# Fitting a Nanobody to a Helix-Turn-Helix Regulator, Variant by Variant

The target is a helix-turn-helix transcriptional regulator from Salinigranum, possibly one domain of it; proteins of this family typically bind DNA. The binder is a nanobody of 118 residues. Every structure here is a prediction, and every verdict on binding is computed from how the modelled interface looks, not measured in a laboratory. Numbering simply runs along each chain, so it does not follow an antibody scheme.

Target sequence: MSTLDEYLRLLANVQRRRILQALADGGSVTVHDDDPTRHARLYHVHLPKLAAADLVDWDPVGGVAVPGPAFDDIVPLLDAIDQLSDES

Starting design: QVQLVESGGGLVQAGGSLRLSCAASRSTISRYTMGWYRQAPGKQRELVADITTGGSTNYADSVKGRFTIARDNAKNTAYLQMNSLKPEDTAVYYCNALYSEGFTAELWGQGTQVTVSS

A model of the two together, with the target as the first chain:
């Protein structure tokens, strides 16, 4: 199973794509959401999945994520997805 | 990383007009609410106008009817058209990009000076 397959599975979720896109744009994100269901999914599902793949460094105490050691590997896929989204 | 670069500021007489531009160095302002803030010397930074991803606009009361915010996602640029300028509009104007769906991510420009002489 290739690393590309793992990245494509991670990118199949819109919230994970938005996190990664925001990190590429500005270098950090802060998880702070009044919607408790969305907050719990970001906090307990999406950011941990990205951290396990080394795509983000996730600090759950501060609620802050920054790019992880493997982040640069996913940038070309993010750029390709942005090109497709610009067509729609 | 994306850079927001403001332009179009300068010196103008009261009653005049300026158009500010905010260009992103890469694509993707389409995901952000774009905004203009201003800060006069000795005052706090204040929101002037913003425009959502869907095109809904919001204006400070002090600028309603005189300023218009717009976005052009294809050019990756936001604009602030400032008409009927007053000396009270004198400030540094900052471009802002905000994402806030589930998490917050925010970008700021370096600012452009607008000076309105009487």
């Amino acid at each position: 199973m290739s690393t590309l397959d793992e990245y494509l599975r991670l990118l199949a979720n819109v919230q994970r794509r938005r996190i990664l896109q925001a990190l590429a744009d500005g270098g950090s994100v802060t998880v702070h959401d009044d919607d408790p269901t969305r907050h719990a999914r970001l906090y307990h599902v999406h950011l941990p999945k990205l951290a396990a793949a080394d795509l983000v460094d996730w600090d759950p105490v501060g609620g802050v994520a920054v790019p992880g050691p493997a982040f640069d590997d996913i940038v070309p896929l993010l750029d390709a997805i942005d090109q497709l989204s610009d067509e729609s | 990383q994306v850079q927001l670069v403001e332009s179009g500021g300068g010196l103008v007489q009261a009653g005049g007009s300026l158009r500010l531009s905010c260009a992103a160095s890469r694509s993707t302002i389409s995901r952000y609410t774009m905004g203009w803030y201003r800060q006069a010397p000795g005052k706090q930074r204040e929101l002037v106008a913003d425009i959502t991803t869907g095109g809904s606009t919001n204006y400070a009361d002090s600028v309603k009817g005189r300023f218009t915010i717009a976005r052009d996602n294809a050019k990756n640029t936001a604009y602030l058209q400032m008409n009927s300028l007053k000396p009270e509009d004198t400030a540094v104007y900052y471009c802002n990009a905000l994402y806030s769906e589930g998490f917050t991510a925010e970008l700021w420009g370096q600012g452009t000076q607008v000076t309105v002489s009487s």

## How the starting design sits

The starting nanobody reaches the target with two loops, CDR1 and CDR3, and a little framework. In CDR1, Arg26 forms a salt bridge with the target's Asp79, Arg31 does the same with Asp25 and Asp82, and Tyr32 both touches and hydrogen-bonds to Asp25. In CDR3, Phe103 lies against the target's Arg18, Ile19, Ala22, Val29 and Val31. Beside it, Thr104 pairs backbone to backbone with Thr30, the backbone of Gly102 hydrogen-bonds to Asp33, and Glu101 forms a salt bridge with Arg38. Tyr99 rests on Arg18, and Leu107 on Asp25. The framework residue Val2 also meets Asp25, partly through a backbone pairing.

This design is the first parent. Each variant is compared with the current parent and replaces it only if it is predicted to be better.

## The CDR3 tip and the CDR1 loop

What happens when the aromatic ring at the tip of CDR3 becomes a branched aliphatic chain? The edit is F103L, at the residue that touches Arg18, Ile19, Ala22, Val29 and Val31 of the target.

Prediction: F103L is computed to be unfavorable, and the parent stays. The model gives no dependable placement for the variant, so its new contacts cannot be read. One inference is that leucine, lacking the flat ring, fills this mostly nonpolar site less well.

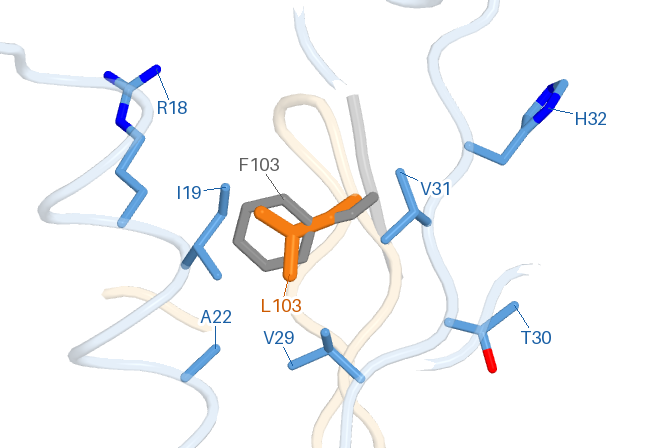
Close-up of F103L near target residues Arg18, Ile19, Ala22, Val29, Thr30, Val31 and His32, with the old side chain gray, the new one orange and the target blue. Only one of the repeated predictions is pictured each time, with dashes for its possible hydrogen bonds; the discussion ignores those that don't recur across predictions.

Can a flexible, nonpolar side chain stand in for a tyrosine in CDR1? The edit is Y32M, which replaces the residue that contacts and hydrogen-bonds to the target's Asp25.

Prediction: a large loss in affinity is expected, so Tyr32 is kept. Again the variant has no pose firm enough to interpret. Methionine has no hydroxyl and cannot repeat tyrosine's polar contact with an acidic residue, which probably contributes.

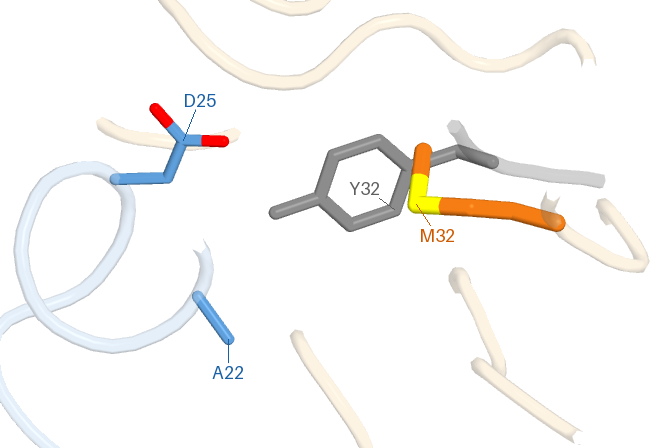
Close-up of Y32M beside the target's Ala22 and Asp25.

Thr28, also in CDR1, has no lasting contact with the target in the parent. What does T28V do?

Prediction: T28V is predicted to be beneficial, and it is carried forward into a new parent. Val28 now rests against the target's Asp25, while Arg31 gives up its contact with Arg18. Trading a hydroxyl for a methyl group may help by making the loop's surface less polar where it meets the target.

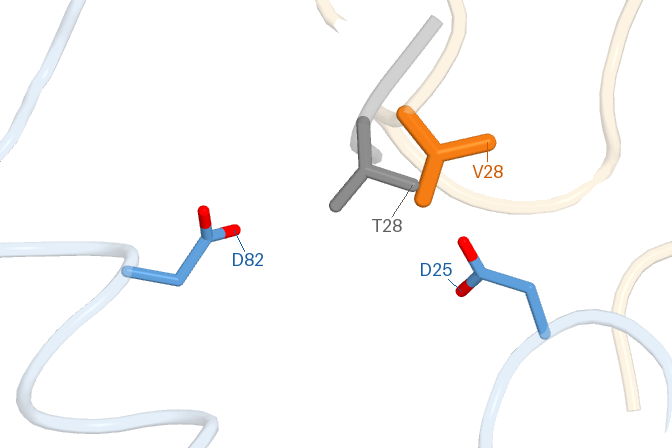
Close-up of T28V with the target's Asp25 and Asp82.

Now four edits arrive together: R26S, V28I, R31Q and A105T. In the parent, Arg26 forms a salt bridge with Asp79; Val28 touches Asp25; Arg31 touches Gln21 and forms salt bridges with Asp25 and Asp82; Ala105, in CDR3, only grazes the target's Ala22, Ser28 and Val29. How does the set fare?

Prediction: the combination is predicted to be strongly deleterious, and none of it is kept. No reliable pose emerges. Two positive charges facing acidic residues disappear at once, a plausible cause, but the set does not show how much each edit matters.

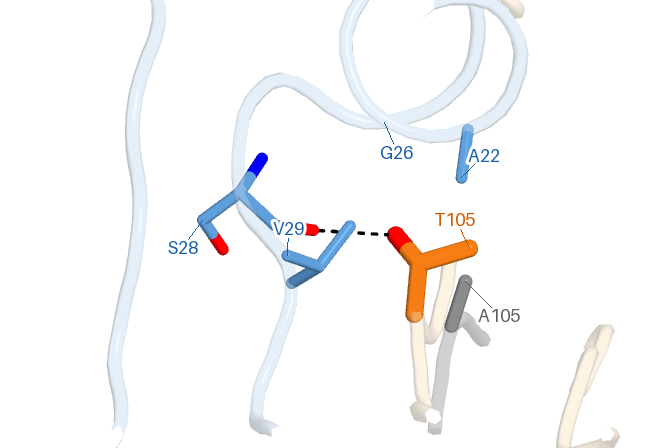
Close-up of A105T near the target's Ala22, Gly26, Ser28 and Val29.

## Along the CDR3 loop and back to Asp25

Tyr99 sits early in CDR3 and lies on the target's Arg18. What if it shrinks, as in Y99S?

Prediction: Y99S is expected to reduce affinity greatly, and the parent is unchanged. Ser99 has only a marginal contact with Arg18, although Glu101 picks up a salt bridge with that same arginine. The loss of nonpolar bulk may matter here, but the contacts do not explain so large a drop.

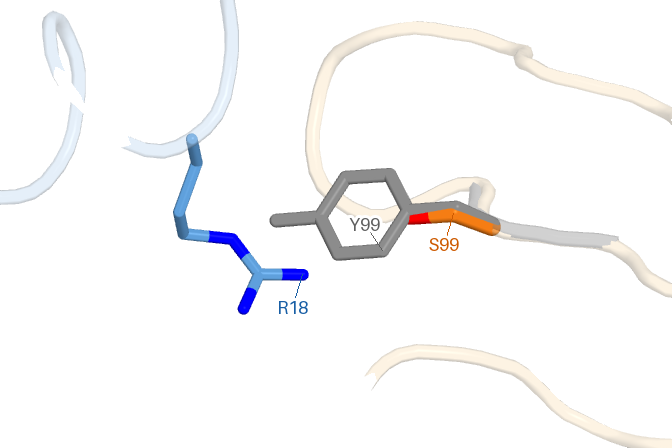
Close-up of Y99S with the target's Arg18.

Ser30 of CDR1 has no steady partner on the target. Does removing its side chain with S30G change anything?

Prediction: S30G is predicted to be neutral, and the parent stays. Gly30 has no steady partner either. That fits the result, since serine's small side chain was contributing no contact that could be lost.

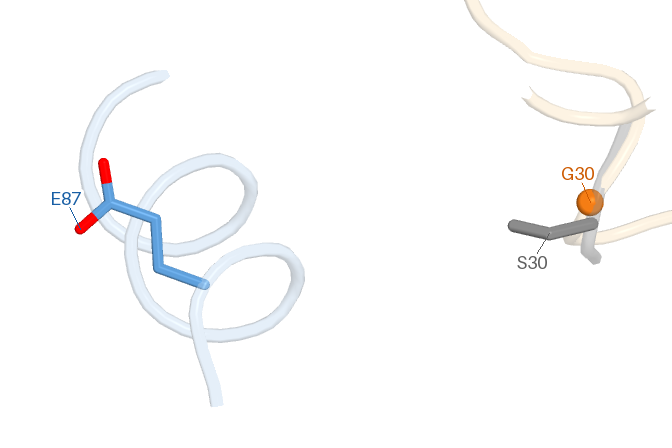
Close-up of S30G with the target's Glu87.

Return to the CDR3 tip. Phe103 still covers Arg18, Ile19, Ala22, Val29 and Val31. How does the beta-branched F103I compare?

Prediction: F103I comes out about level with the parent, so it is not adopted. Ile103 keeps only Ile19 and Val29, and the backbone bond from Gly102 to Asp33 is lost. In exchange, Tyr99 gains a hydrogen bond to Arg18 and Glu101 a salt bridge with it. These gains may offset the losses; isoleucine also remains nonpolar, as this site seems to prefer. Why it should fare better than leucine is not clear from the contacts.

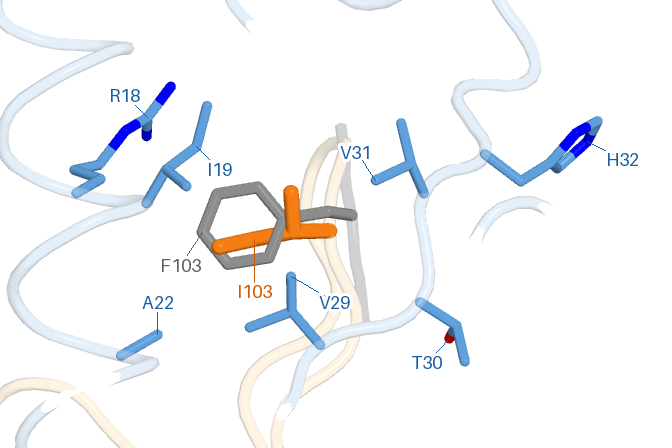
Close-up of F103I near the target's Arg18, Ile19, Ala22, Val29, Thr30, Val31 and His32.

Tyr32 touches and hydrogen-bonds to Asp25. Would another ring that can hydrogen-bond do the same job, as in Y32H?

Prediction: a large loss is computed, and Tyr32 remains. His32 has no steady contact with the target. Arg26 gains a salt bridge with Asp25, but Arg31 loses Gln21 and Tyr99 loses Arg18. Histidine is smaller than tyrosine and lacks its phenol group, so the contact with Asp25 may simply be out of its range.

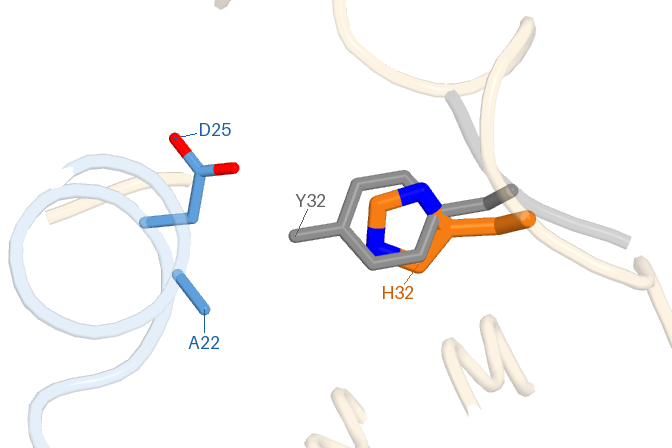
Close-up of Y32H beside the target's Ala22 and Asp25.

## Both loops together

Consider R26K, Y32V, G102S and L107Y as one variant. Arg26 forms a salt bridge with Asp79, Tyr32 contacts and hydrogen-bonds to Asp25, the backbone of Gly102 bonds to Asp33, and Leu107 rests on Asp25. What is the joint effect?

Prediction: the set is computed to be highly unfavorable, and the parent holds. The pose is too uncertain to list new contacts. Y32V removes the tyrosine hydroxyl, in line with the losses seen for the other Tyr32 edits, but the remaining three edits cannot be judged from this result.

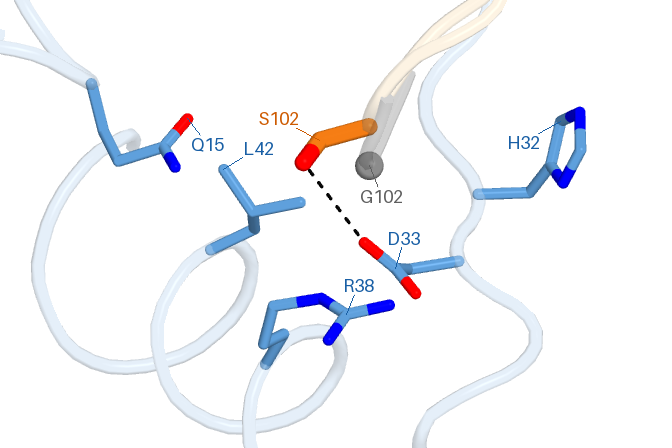
Close-up of G102S near the target's Gln15, His32, Asp33, Arg38 and Leu42.

Another set spans both loops: S27K, V28Q, Y32L and T104P. Ser27 makes only a slight contact with Asp82, Val28 touches Asp25, Tyr32 contacts and hydrogen-bonds to Asp25, and Thr104 pairs through its backbone with Thr30. Does the added lysine charge make up for the other changes?

Prediction: it is not expected to; the set is strongly deleterious by prediction, and nothing is kept. No placement can be trusted. Leucine cannot supply tyrosine's polar group, and proline lacks the backbone N–H of other residues, so either could be involved. The variant does not separate them.

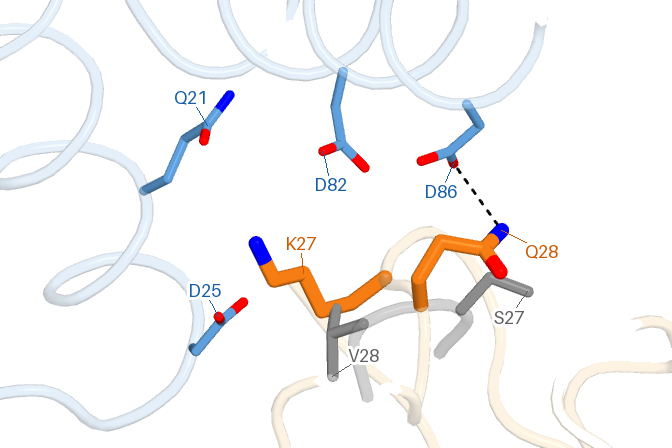
Close-up of S27K and V28Q near the target's Gln21, Asp25, Asp82 and Asp86.

Leu107, near the end of CDR3, lies against Asp25. Since that neighbor is acidic, what does the basic L107K do?

Prediction: L107K is predicted to be deleterious, and leucine stays. Lys107 finds no steady contact with the target. Opposite charge alone does not secure a partner here, and the nonpolar contact made by leucine is gone.

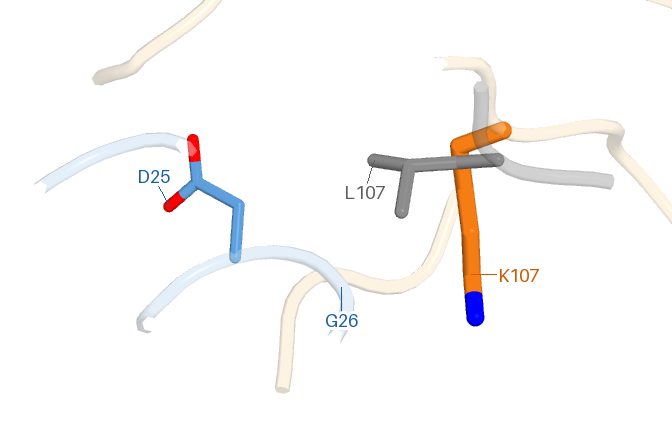
Close-up of L107K with the target's Asp25 and Gly26.

Next come V28K, F103M, T104Y and L107H in a single variant. Val28 and Leu107 both touch Asp25, Phe103 covers Arg18, Ile19, Ala22, Val29 and Val31, and Thr104 pairs with the backbone of Thr30. Do new polar groups strengthen this interface?

Prediction: a large loss in affinity is expected, so the parent survives, even though the contacts look rich. Lys28 forms salt bridges with Asp82 and Asp86 and also bonds to the backbone of Asp82. Met103 keeps most of the old surface, missing Val31, and pairs with the backbone of His32. Tyr104 keeps the pairing with Thr30, and His107 still touches Asp25. Elsewhere, Ser27 bonds to Asp25, while Tyr99 and Glu101 both engage Arg18. These contacts do not explain the result, and no single edit can be blamed.

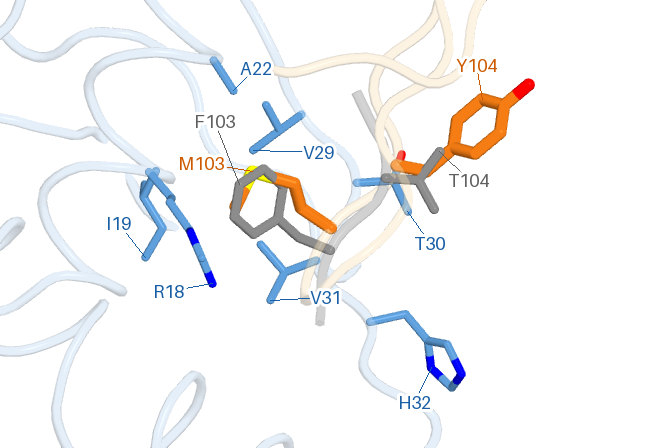
Close-up of F103M and T104Y near the target's Arg18, Ile19, Ala22, Val29, Thr30, Val31 and His32.

## Position 102 and the acidic helix

Gly102 has no side chain, and its backbone bonds to Asp33. What does a large aromatic group do there, in G102W?

Prediction: G102W is computed to be favorable, and it joins T28V in the new parent. Trp102 reaches Gln15, Arg38 and Leu42, while the backbone bond to Asp33 is lost and Phe103 gives up Val31. The likely benefit is new surface contact from a broad aromatic side chain where glycine offered none.

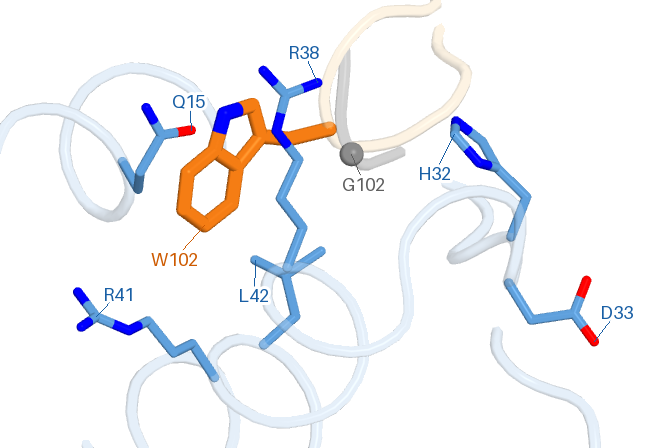
Close-up of G102W near the target's Gln15, His32, Asp33, Arg38, Arg41 and Leu42.

Arg31 in CDR1 touches Gln21 and forms salt bridges with Asp25 and Asp82. Can an aromatic ring replace it, as in R31F?

Prediction: R31F is predicted to be deleterious, and the arginine stays. Phe31 lies on Arg18 instead. An uncharged ring cannot form salt bridges with two acidic residues, which probably accounts for at least part of the loss.

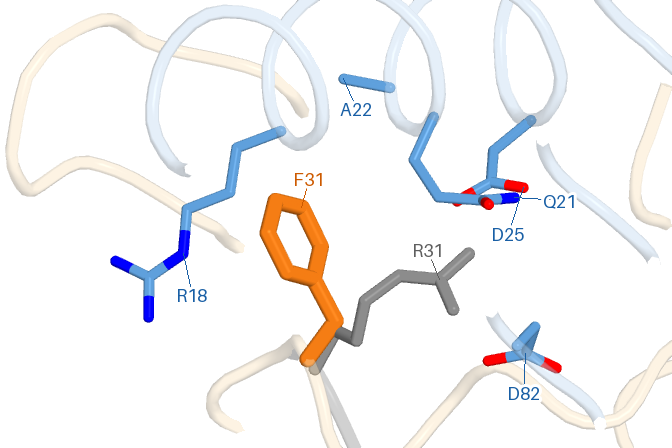
Close-up of R31F near the target's Arg18, Gln21, Ala22, Asp25 and Asp82.

Now take V28I, S30Y, T53N and Y99I together. Val28 touches Asp25 and Tyr99 touches Arg18; Ser30, and Thr53 in CDR2, have no steady contact. What does the group do?

Prediction: the group is expected to enhance affinity, and all four edits enter the new parent. Ile28 keeps Asp25. Tyr30 now hydrogen-bonds to Asp82 and lies against Asp82, Ser85 and Asp86. Asn53 remains without a steady contact, and Ile99 only brushes Arg18. Trp102 gains Ile19, Asp33 and a backbone pairing with His32 but leaves Arg38, and Phe103 leaves Ile19. Tyr30's new contacts are the most visible change, yet the gain belongs to the group.

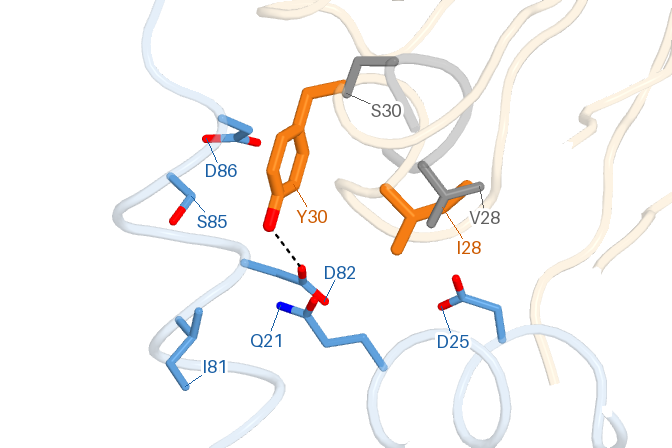
Close-up of S30Y and V28I near the target's Gln21, Asp25, Ile81, Asp82, Ser85 and Asp86.

## Testing the new surface

Four edits now act on this parent: I28V, Y30S, W102G and T104S. Ile28 touches Asp25; Tyr30 contacts Asp82, Ser85 and Asp86 and hydrogen-bonds to Asp82; Trp102 covers Gln15, Ile19, Asp33 and Leu42 and pairs with the backbone of His32; Thr104 pairs with the backbone of Thr30 and also hydrogen-bonds to His32. Are these side chains needed as a group?

Prediction: a plain loss is computed, and the parent keeps all four residues. Val28 still meets Asp25, but Ser30 has no steady contact. Gly102 keeps the backbone pairing with His32 and regains the one to Asp33, Ser104 keeps only Thr30, and Phe103 regains Ile19. Losing the surface of two large aromatic side chains is a reasonable explanation, though the shares cannot be divided.

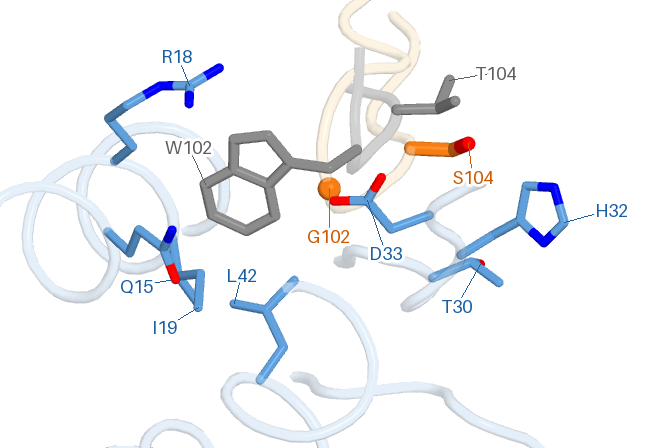
Close-up of W102G and T104S near the target's Gln15, Arg18, Ile19, Thr30, His32, Asp33 and Leu42.

Phe103 now touches Arg18, Val29 and Val31. What if the tip becomes small and polar, with F103S?

Prediction: F103S is strongly deleterious by prediction, and phenylalanine stays. The variant's position is too unsure to describe. Serine has little nonpolar surface to offer the two valines, which likely matters.

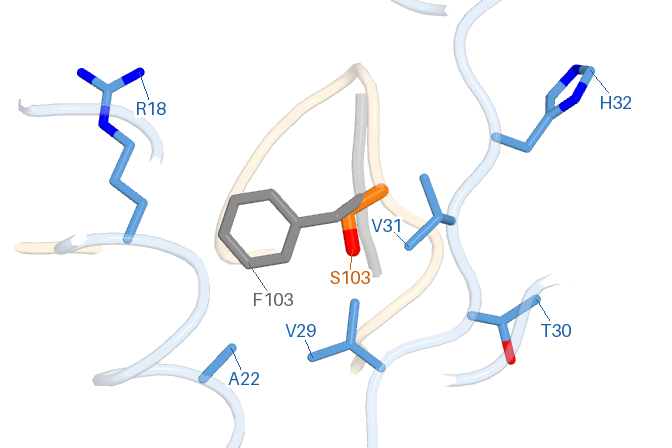
Close-up of F103S near the target's Arg18, Ala22, Val29, Thr30, Val31 and His32.

Tyr30 hydrogen-bonds to Asp82 and touches Asp82, Ser85 and Asp86. Y30F removes only the hydroxyl. How much depends on it?

Prediction: Y30F is predicted to be neutral, so the parent remains. Phe30 has just a slight contact with Ser85. Phenylalanine cannot make the hydroxyl's hydrogen bond, yet no loss is computed, so that bond may count for little. The contacts do not show what compensates.

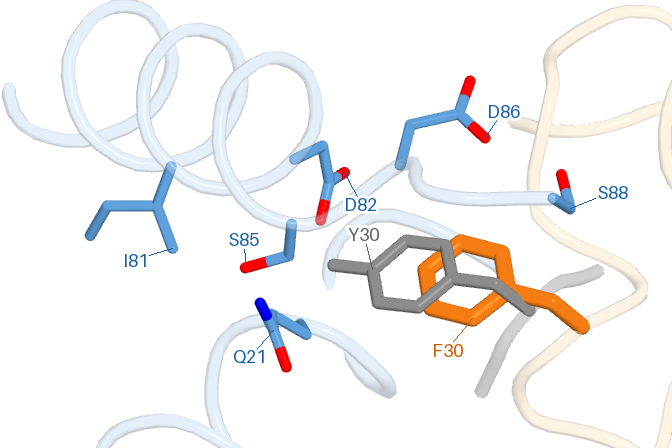
Close-up of Y30F near the target's Gln21, Ile81, Asp82, Ser85, Asp86 and Ser88.

Would a ring with polar character serve at the CDR3 tip? F103H changes the residue that touches Arg18, Val29 and Val31.

Prediction: F103H is expected to reduce affinity greatly, and it is not adopted. There is no settled pose to read. Histidine keeps an aromatic ring but is smaller and more polar, a likely handicap beside the valines.

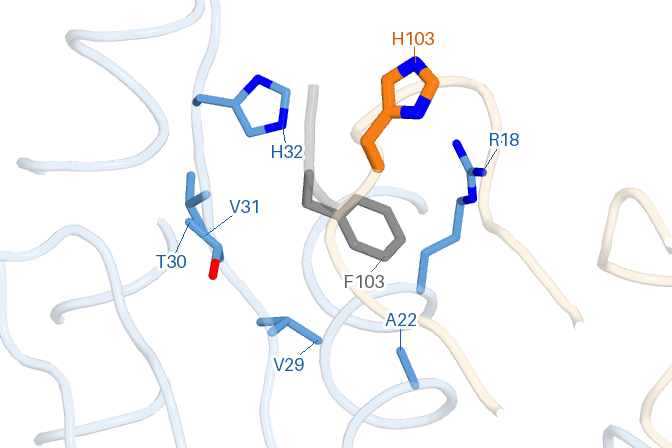
Close-up of F103H, laid onto the earlier design's pose, near the target's Arg18, Ala22, Val29, Thr30, Val31 and His32.

## The best design

The best design overall is the parent formed when V28I, S30Y, T53N and Y99I joined the earlier edits. Relative to the start it carries T28I, S30Y, T53N, Y99I and G102W, and it is computed to be a large improvement, with a confidently predicted interface.

Best design: QVQLVESGGGLVQAGGSLRLSCAASRSIIYRYTMGWYRQAPGKQRELVADITNGGSTNYADSVKGRFTIARDNAKNTAYLQMNSLKPEDTAVYYCNALISEWFTAELWGQGTQVTVSS

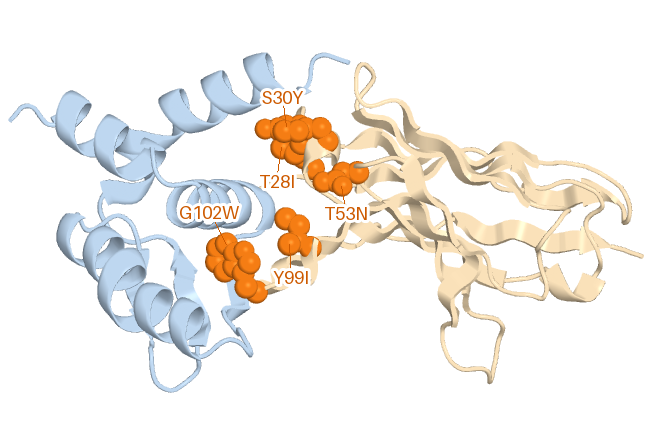
The whole final complex, with the target pale blue, the binder pale orange and the side chains that differ from the start shown as orange spheres.

## What this target wants from a binder

The predictions favor a nanobody that meets the acidic surface around Asp25 and Asp82 with CDR1 and the strand around Val29 to Val31 with CDR3.

In CDR1, position 32 favors tyrosine: methionine and histidine each bring a large predicted loss, and the sets containing valine or leucine also fail. Position 31 favors arginine, whose charge suits Asp25 and Asp82. Position 28 favors a nonpolar side chain; valine gains over threonine by itself, while isoleucine appears only within sets. Position 30 tolerates glycine in place of serine, and later phenylalanine in place of tyrosine. A large aromatic there looks useful, but its benefit is never isolated.

In CDR3, position 103 favors a nonpolar side chain. Phenylalanine is the safest choice, isoleucine is about equal in one setting, leucine is worse, and serine and histidine are much worse. Position 102 favors tryptophan over glycine. Position 107 favors leucine over lysine, even beside an acid. Position 99 does poorly with serine but accepts isoleucine within a successful set. At position 104, the backbone pairing with Thr30 recurs in the better designs, though no edit there is tested alone.

The predictions advise against giving up Arg31's charge, making the CDR3 tip polar, or assuming that a new positive charge near an acid will help. A longer list of contacts does not guarantee a better predicted binder either, as the set with Lys28 shows.